# Fitting a nanobody to a LysM protein surface

A surface that mixes exposed hydrophobic side chains with aspartates asks two things of a binder: cover the greasy parts, and leave the charges with water or suitable partners. Here that surface belongs to a LysM peptidoglycan-binding domain-containing protein from Nocardiaceae, and the binder is a nanobody. All structures and binding effects below are computed rather than measured.

Target sequence: MSKKYKVVSGDTLSGLANRFYGDGSLFMVIAIPNDILNPDFIRVGQVLLIPGLSQKYRVTVGDTLSSVAEQFYGDCSMDALIAAANHLSVNDDLSFGQVLRIPDL

Starting nanobody: QVQLVESGGGLVQAGGSLRLSCAASGITSSIYMMGWYRQAPGKERELVAGINRGGDRTYYADSVKGRFTISRDNAKNTVYLQMNSLKPEDTAVYYCAANSVDPPGTLYWGQGTQVTVSS

Co-folded model of the target and the binder:
Amino acid sequence: MSKKYKVVSGDTLSGLANRFYGDGSLFMVIAIPNDILNPDFIRVGQVLLIPGLSQKYRVTVGDTLSSVAEQFYGDCSMDALIAAANHLSVNDDLSFGQVLRIPDL
Amino acid sequence: QVQLVESGGGLVQAGGSLRLSCAASGITSSIYMMGWYRQAPGKERELVAGINRGGDRTYYADSVKGRFTISRDNAKNTVYLQMNSLKPEDTAVYYCAANSVDPPGTLYWGQGTQVTVSS
Repeated sequence: MSKKYKVVSGDTLSGLANRFYGDGSLFMVIAIPNDILNPDFIRVGQVLLIPGLSQKYRVTVGDTLSSVAEQFYGDCSMDALIAAANHLSVNDDLSFGQVLRIPDL
Repeated sequence: QVQLVESGGGLVQAGGSLRLSCAASGITSSIYMMGWYRQAPGKERELVAGINRGGDRTYYADSVKGRFTISRDNAKNTVYLQMNSLKPEDTAVYYCAANSVDPPGTLYWGQGTQVTVSS
């Protein structure tokens, strides 16, 4: 389940990813749904949607990141969000039975 | 690696229009958002407009709302900035930028194109 968070002085996207997910390398999971072009720059007072990361999906035959994004978000261009949540490139092939974290917006 | 090439800058009289283009090449499938920054002499570079990969989410700085329109053509990996009702304070070097998820958080920049608005 997603949360809203108001940026305070000293916050960074990687710091917030570390706080909410235990993994600062997941900062793009926050940047993408908030349309942040420069992930090194967030403003004090900015309200961020912090996606939940508890939802999971097991890959079946024929799945791609794009088809899974279409299934969960109705938007195949959100494949980048799933890739970021799973440390994948958007161009990576998926393996049958692979378990993906699906950011819950 | 991503390369960005801007075009369309120039000299225009106040009230006029220009259309900037930014063509992306290289590994463009990893780009999730593109946009335009500008930097006037003696000022910090500022975000002017942005657009996501789907084209359905846009951002505009308050100073350009209603006058500038960002759009993209994903088949050509190109974004456009239509600048109408130009004012002398819009004078700046305009930079295209693209953010990539591979590697995560990488921000690519073009070389910039000069826009000069004369009164």

Numbering runs sequentially along each chain, without an antibody scheme. Substitutions are always in the binder, and each variant is built from, and compared with, the best design so far.

## CDR2 and CDR3

Problem: Binder D56 in CDR2 lies near target D75, while binder T106 in CDR3 has no steady contact. True or false: D56N with T106R changes predicted binding very little.

Solution: False; predicted binding improves, and both substitutions are kept. N56 hydrogen-bonds to target D75, binder V101 gains contact with target V90, and R106 finds no steady partner. Relief of charge repulsion is a likely reason, though neither substitution is tested alone.

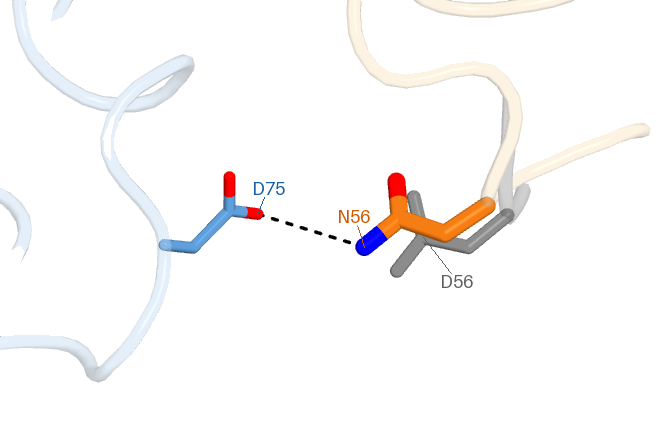
D56N is shown beside target D75, with the old side chain gray, the new one orange and the target blue. In every panel, a dashed line is a polar contact in that particular model; the description keeps to bonds found in a majority of the models.

## Around target L37

Problem: Binder A97 in CDR3 only grazes target L37. Does the A97V variant gain or lose affinity?

Solution: Neither; predicted affinity is about the same, and A97 stays. Valine packs against target L37, but binder L107 loses its contact there, so the effects may cancel.

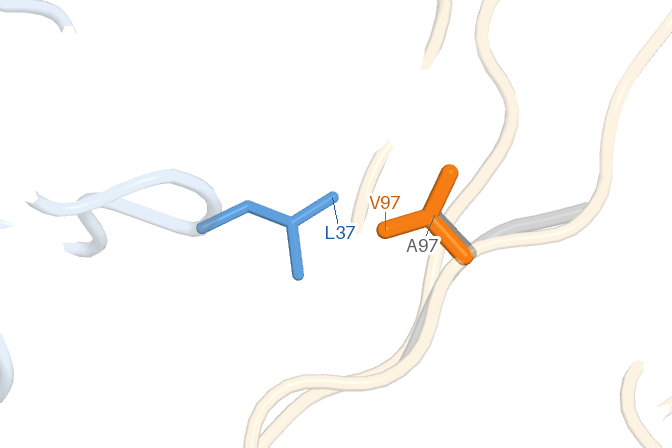
A97V is shown with target L37.

Problem: Binder G35 in CDR1 brushes target L37, while binder N99 in CDR3 rests against that leucine and hydrogen-bonds to its backbone. Would G35S with N99I disrupt binding?

Solution: Yes, modelled binding weakens, and the pair is dropped. I99 meets target L37 and P39 without the hydrogen bond, and S35 has no steady contact. Around target L37, binder L47 and Y59 replace binder Y37 and L107. This suggests a shifted fit, which either substitution could cause.

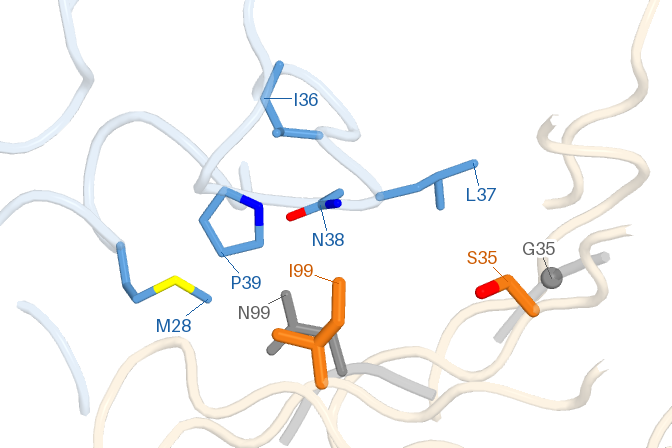
N99I and G35S are shown with target M28, L37 and P39.

Problem: N99D replaces the amide that bonds to the backbone of target L37. Does it strengthen the binder's hold?

Solution: No, predicted binding is far weaker, and N99 stays. No reliable bound arrangement emerges. A carboxylate is probably costly to bury beside a leucine on an already acidic surface.

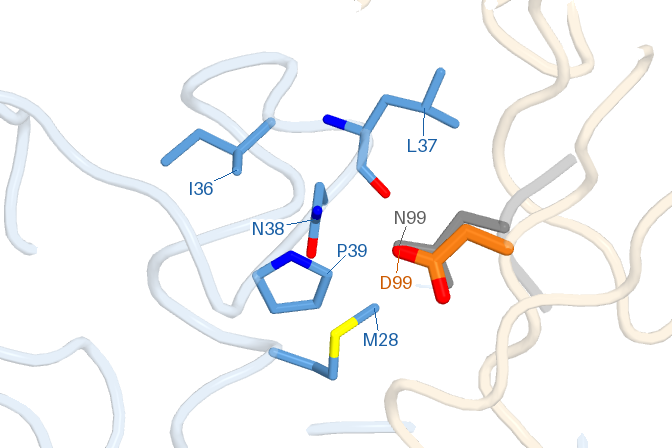
The N99D site is shown with target M28, L37 and P39.

## Beside target F27 and M28

Problem: Binder P104 in CDR3 lightly touches target F27 and M28. True or false: P104A changes binding very little.

Solution: True, by prediction, and P104 stays. Alanine makes the same faint contacts, suggesting that the proline ring contributes little.

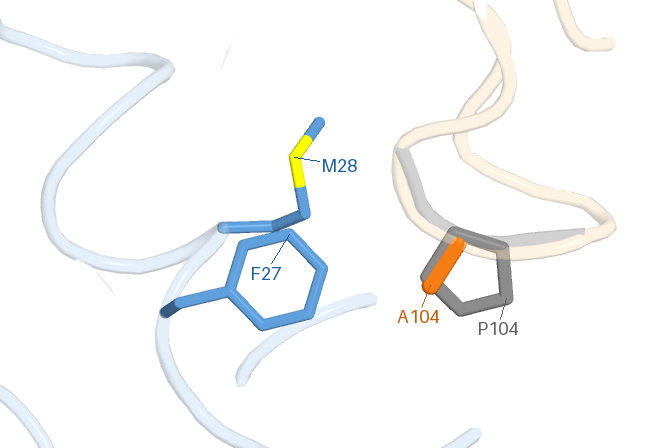
P104A is shown with target F27 and M28.

## CDR2 and target D35

Problem: Binder R57 lies against target D35, forms a salt bridge with it and hydrogen-bonds to the backbone of target P33. Say whether R57D gains or loses affinity.

Solution: It loses predicted affinity and is dropped. D57 gives up those contacts and puts a negative charge near target D35, probably turning attraction into repulsion.

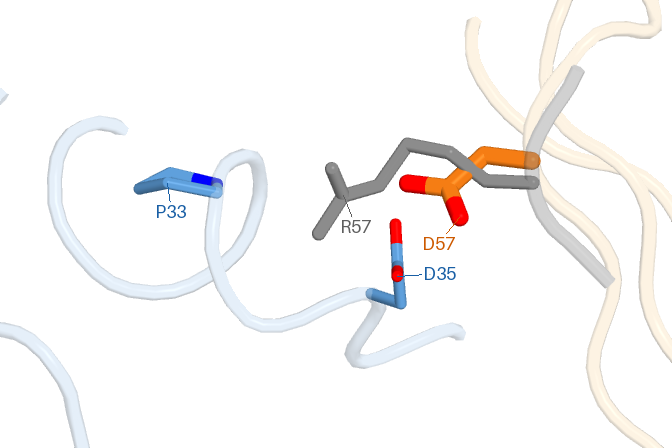
R57D is shown with target P33 and D35.

Problem: Binder Y59 has no steady contact with the target. Would Y59R disrupt binding?

Solution: No, it enhances predicted binding and is kept. R59 hydrogen-bonds to the backbone of target D35, although it also approaches the like charge of target R43. Binder P104 gains packing with target F27, while binder V101 leaves target V90. The benefit could come from removing tyrosine as much as from the new bond.

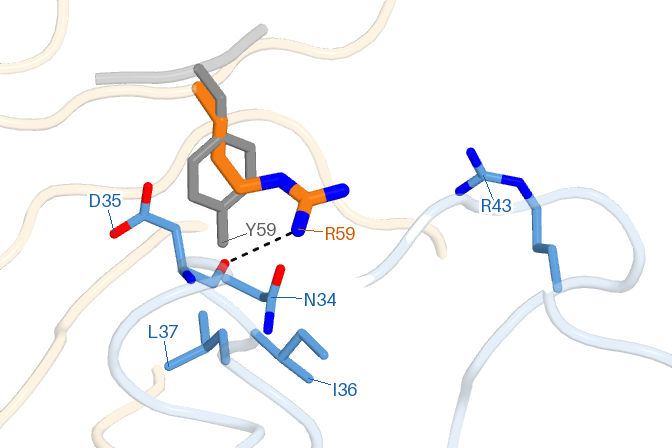
Y59R is shown with target D35, L37 and R43.

## The target's loops

Problem: Binder S29 in CDR1 hydrogen-bonds to target N91, and binder L107 in CDR3 rests on target L37 and N38. Does S29L with L107F strengthen the hold?

Solution: No, computed binding gets weaker, and both are dropped. L29 touches target N91 without the hydrogen bond, while F107 keeps the same partners as leucine. The lost bond or the bulkier ring could be responsible.

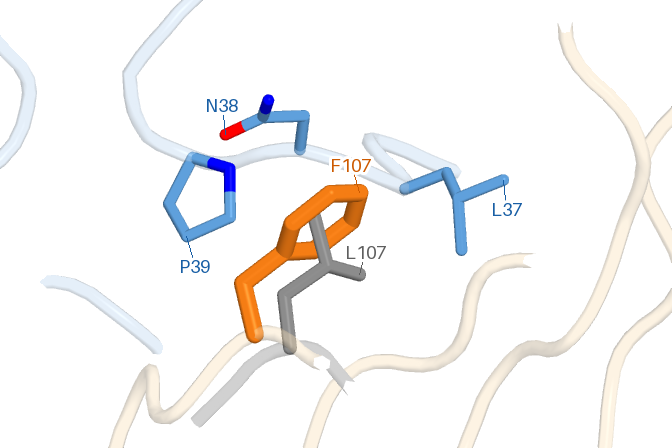
L107F is shown with target L37, N38 and P39.

Problem: Binder A98 in CDR3 scarcely reaches target L37. True or false: A98M changes binding very little.

Solution: True; predicted binding is similar, and A98 stays. Methionine also only grazes target L37, so its extra length apparently adds no useful surface.

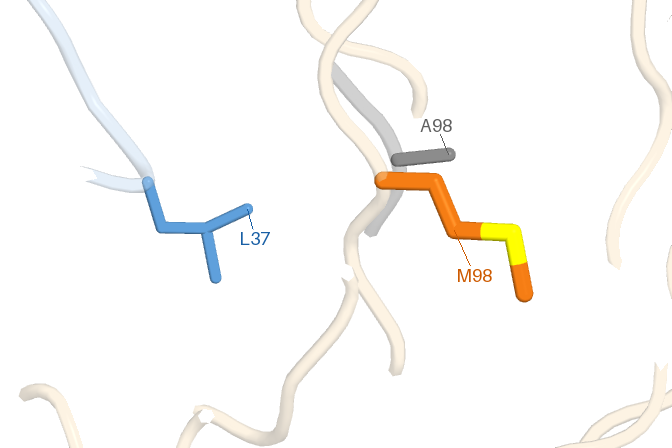
A98M is shown with target L37.

Problem: Binder R59 bonds to the backbone of target D35 and sits near target R43. Does the R59N variant gain or lose affinity?

Solution: Neither; modelled affinity hardly moves, and R59 stays. Asparagine merely brushes target D35. Perhaps losing the bond is offset by relief of repulsion, or the earlier gain comes mainly from removing tyrosine.

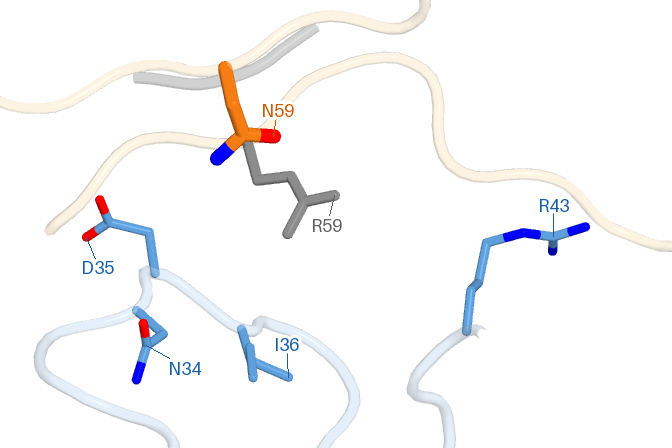
R59N is shown with target D35 and R43.

Problem: Binder G35, with no side chain, makes only slight contact with target L37. Would G35M disrupt binding?

Solution: Yes, predicted binding is severely disrupted, and G35 stays. The complex cannot be modelled with confidence. A long side chain may occupy space that target L37 needs, or disturb the nanobody's own packing.

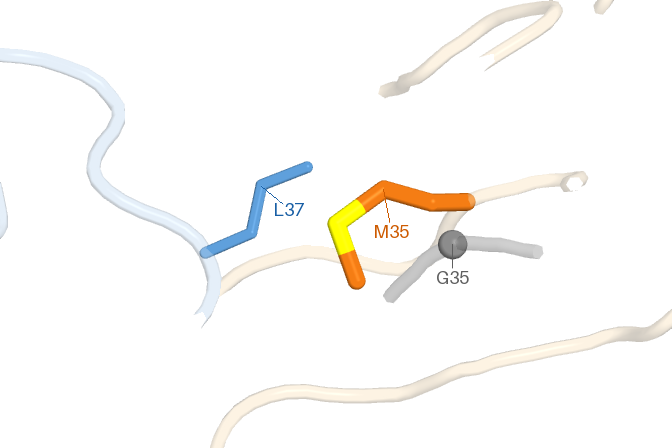
The G35M site is shown with target L37.

Problem: Binder D102 in CDR3 touches and hydrogen-bonds to target S89. Does D102S strengthen the hold?

Solution: No, predicted binding stays roughly level, and D102 remains. Serine keeps the packing but loses the bond, while binder V101 gains contact with target A84. That bond appears dispensable.

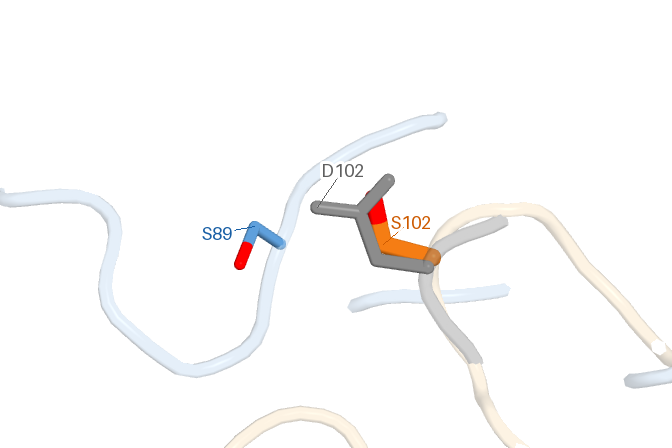
D102S is shown with target S89.

Problem: Binder N99 still sits against target L37 and bonds to its backbone. True or false: N99L changes binding very little.

Solution: False; predicted binding improves, and L99 is kept. Leucine nestles against target M28, L37 and P39, and this wider hydrophobic contact probably outweighs the lost bond. The earlier isoleucine does not pack against target M28, but it comes with G35S, so side-chain shape is only one possible explanation for the difference.

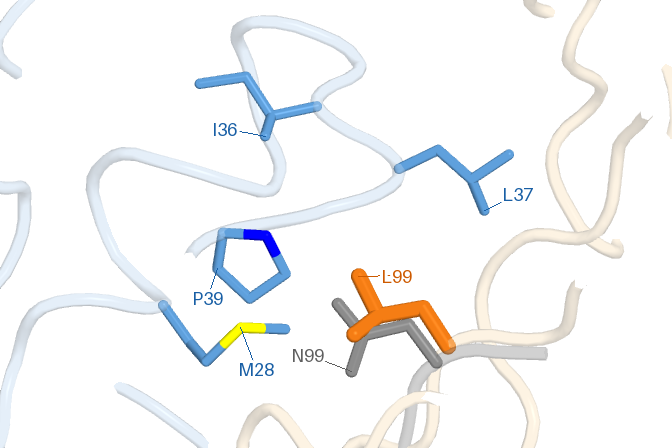
N99L is shown with target M28, L37 and P39.

## CDR1, CDR2 and the region around target S77

Problem: Binder M34 in CDR1 grazes target L37, and binder N56 hydrogen-bonds to target D75. Say whether M34E with N56G gains or loses affinity.

Solution: It loses predicted affinity, and both are dropped. G56 has no steady contact, and E34 still only grazes target L37. The missing hydrogen bond may matter, as may a charge at a position that usually faces a nanobody's core. This variant cannot separate the two.

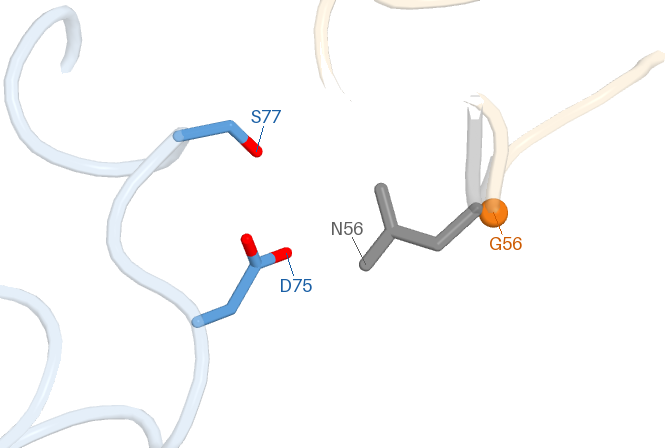
N56G is shown with target D75 and S77.

Problem: Binder G54 in CDR2 lies just within reach of target S77. Would G54Y disrupt binding?

Solution: Yes, computed binding weakens, and G54 stays. Tyrosine hydrogen-bonds to target S66 and lies against target C76 and S77, while binder V101 loses target A80. The added contacts do not explain the decline; perhaps the loop needs glycine's flexibility or small size.

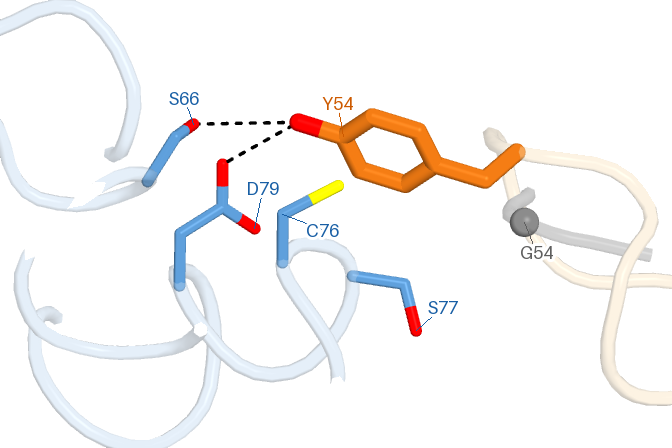
G54Y is shown with target S66, C76 and S77.

Problem: Binder Y32 in CDR1 now rests against target I32 and A80. Does Y32G strengthen the hold?

Solution: Yes, it strengthens predicted binding and is kept. G32 makes no steady contact, but binder R53 now packs against target S77, and the backbone of binder G54 hydrogen-bonds to that serine. Binder D102 regains packing with target S89, while binder R57 loses its bond to target P33. Removing the ring may let neighbouring loops settle more favorably.

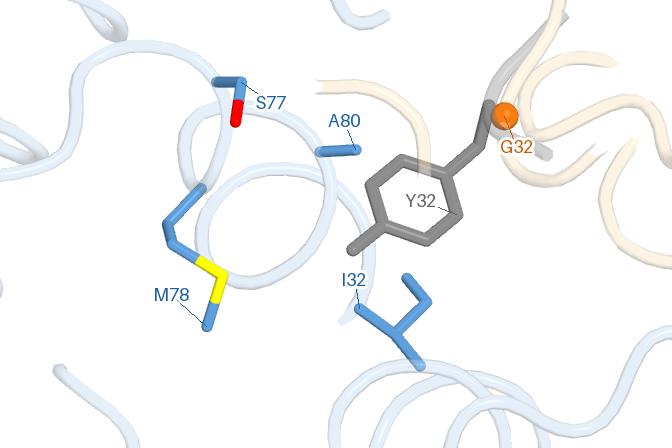
Y32G is shown with target I32, S77 and A80.

## The whole interface

The best design overall carries Y32G, D56N, Y59R, N99L and T106R. It is predicted to bind far better than the starting nanobody, and its interface is modelled with confidence.

Final sequence: QVQLVESGGGLVQAGGSLRLSCAASGITSSIGMMGWYRQAPGKERELVAGINRGGNRTRYADSVKGRFTISRDNAKNTVYLQMNSLKPEDTAVYYCAALSVDPPGRLYWGQGTQVTVSS

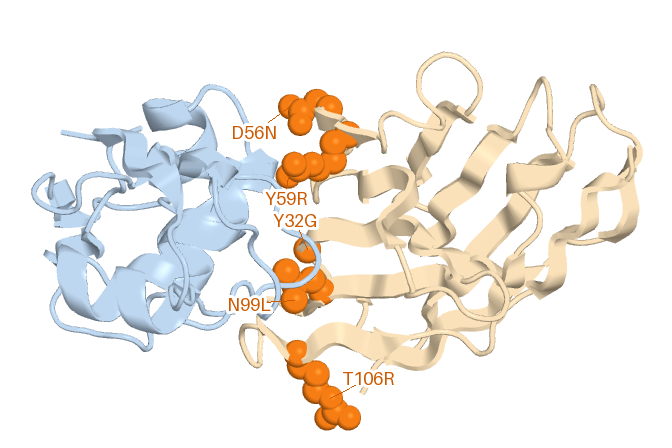
The final complex is shown with the target pale blue, the binder pale orange and the side chains that differ from the start as orange spheres.

## What this target wants from a binder

The predictions favor hydrophobic cover for target L37, supplied by binder M33, Y37, L99 and L107, with L99 also reaching target M28 and P39. Binder V101 covers a second patch at target A80 and V90.

Around these patches, they favor positive or neutral polar partners for the aspartates. Binder R57 pairs with target D35, binder R53 with target D79, and binder N56 with target D75. Binder S29 adds a hydrogen bond to target N91, though its contribution, like those of R53 and N56, is never isolated. Arginine and asparagine serve about equally at binder position 59, as do aspartate and serine at 102.

The predictions also favor glycine at binder positions 32, 35 and 54 over the bulky residues tried there, even when a large side chain makes more direct contact. They argue against acidic residues at binder position 57 and, most strongly, against aspartate at 99 and methionine at 35.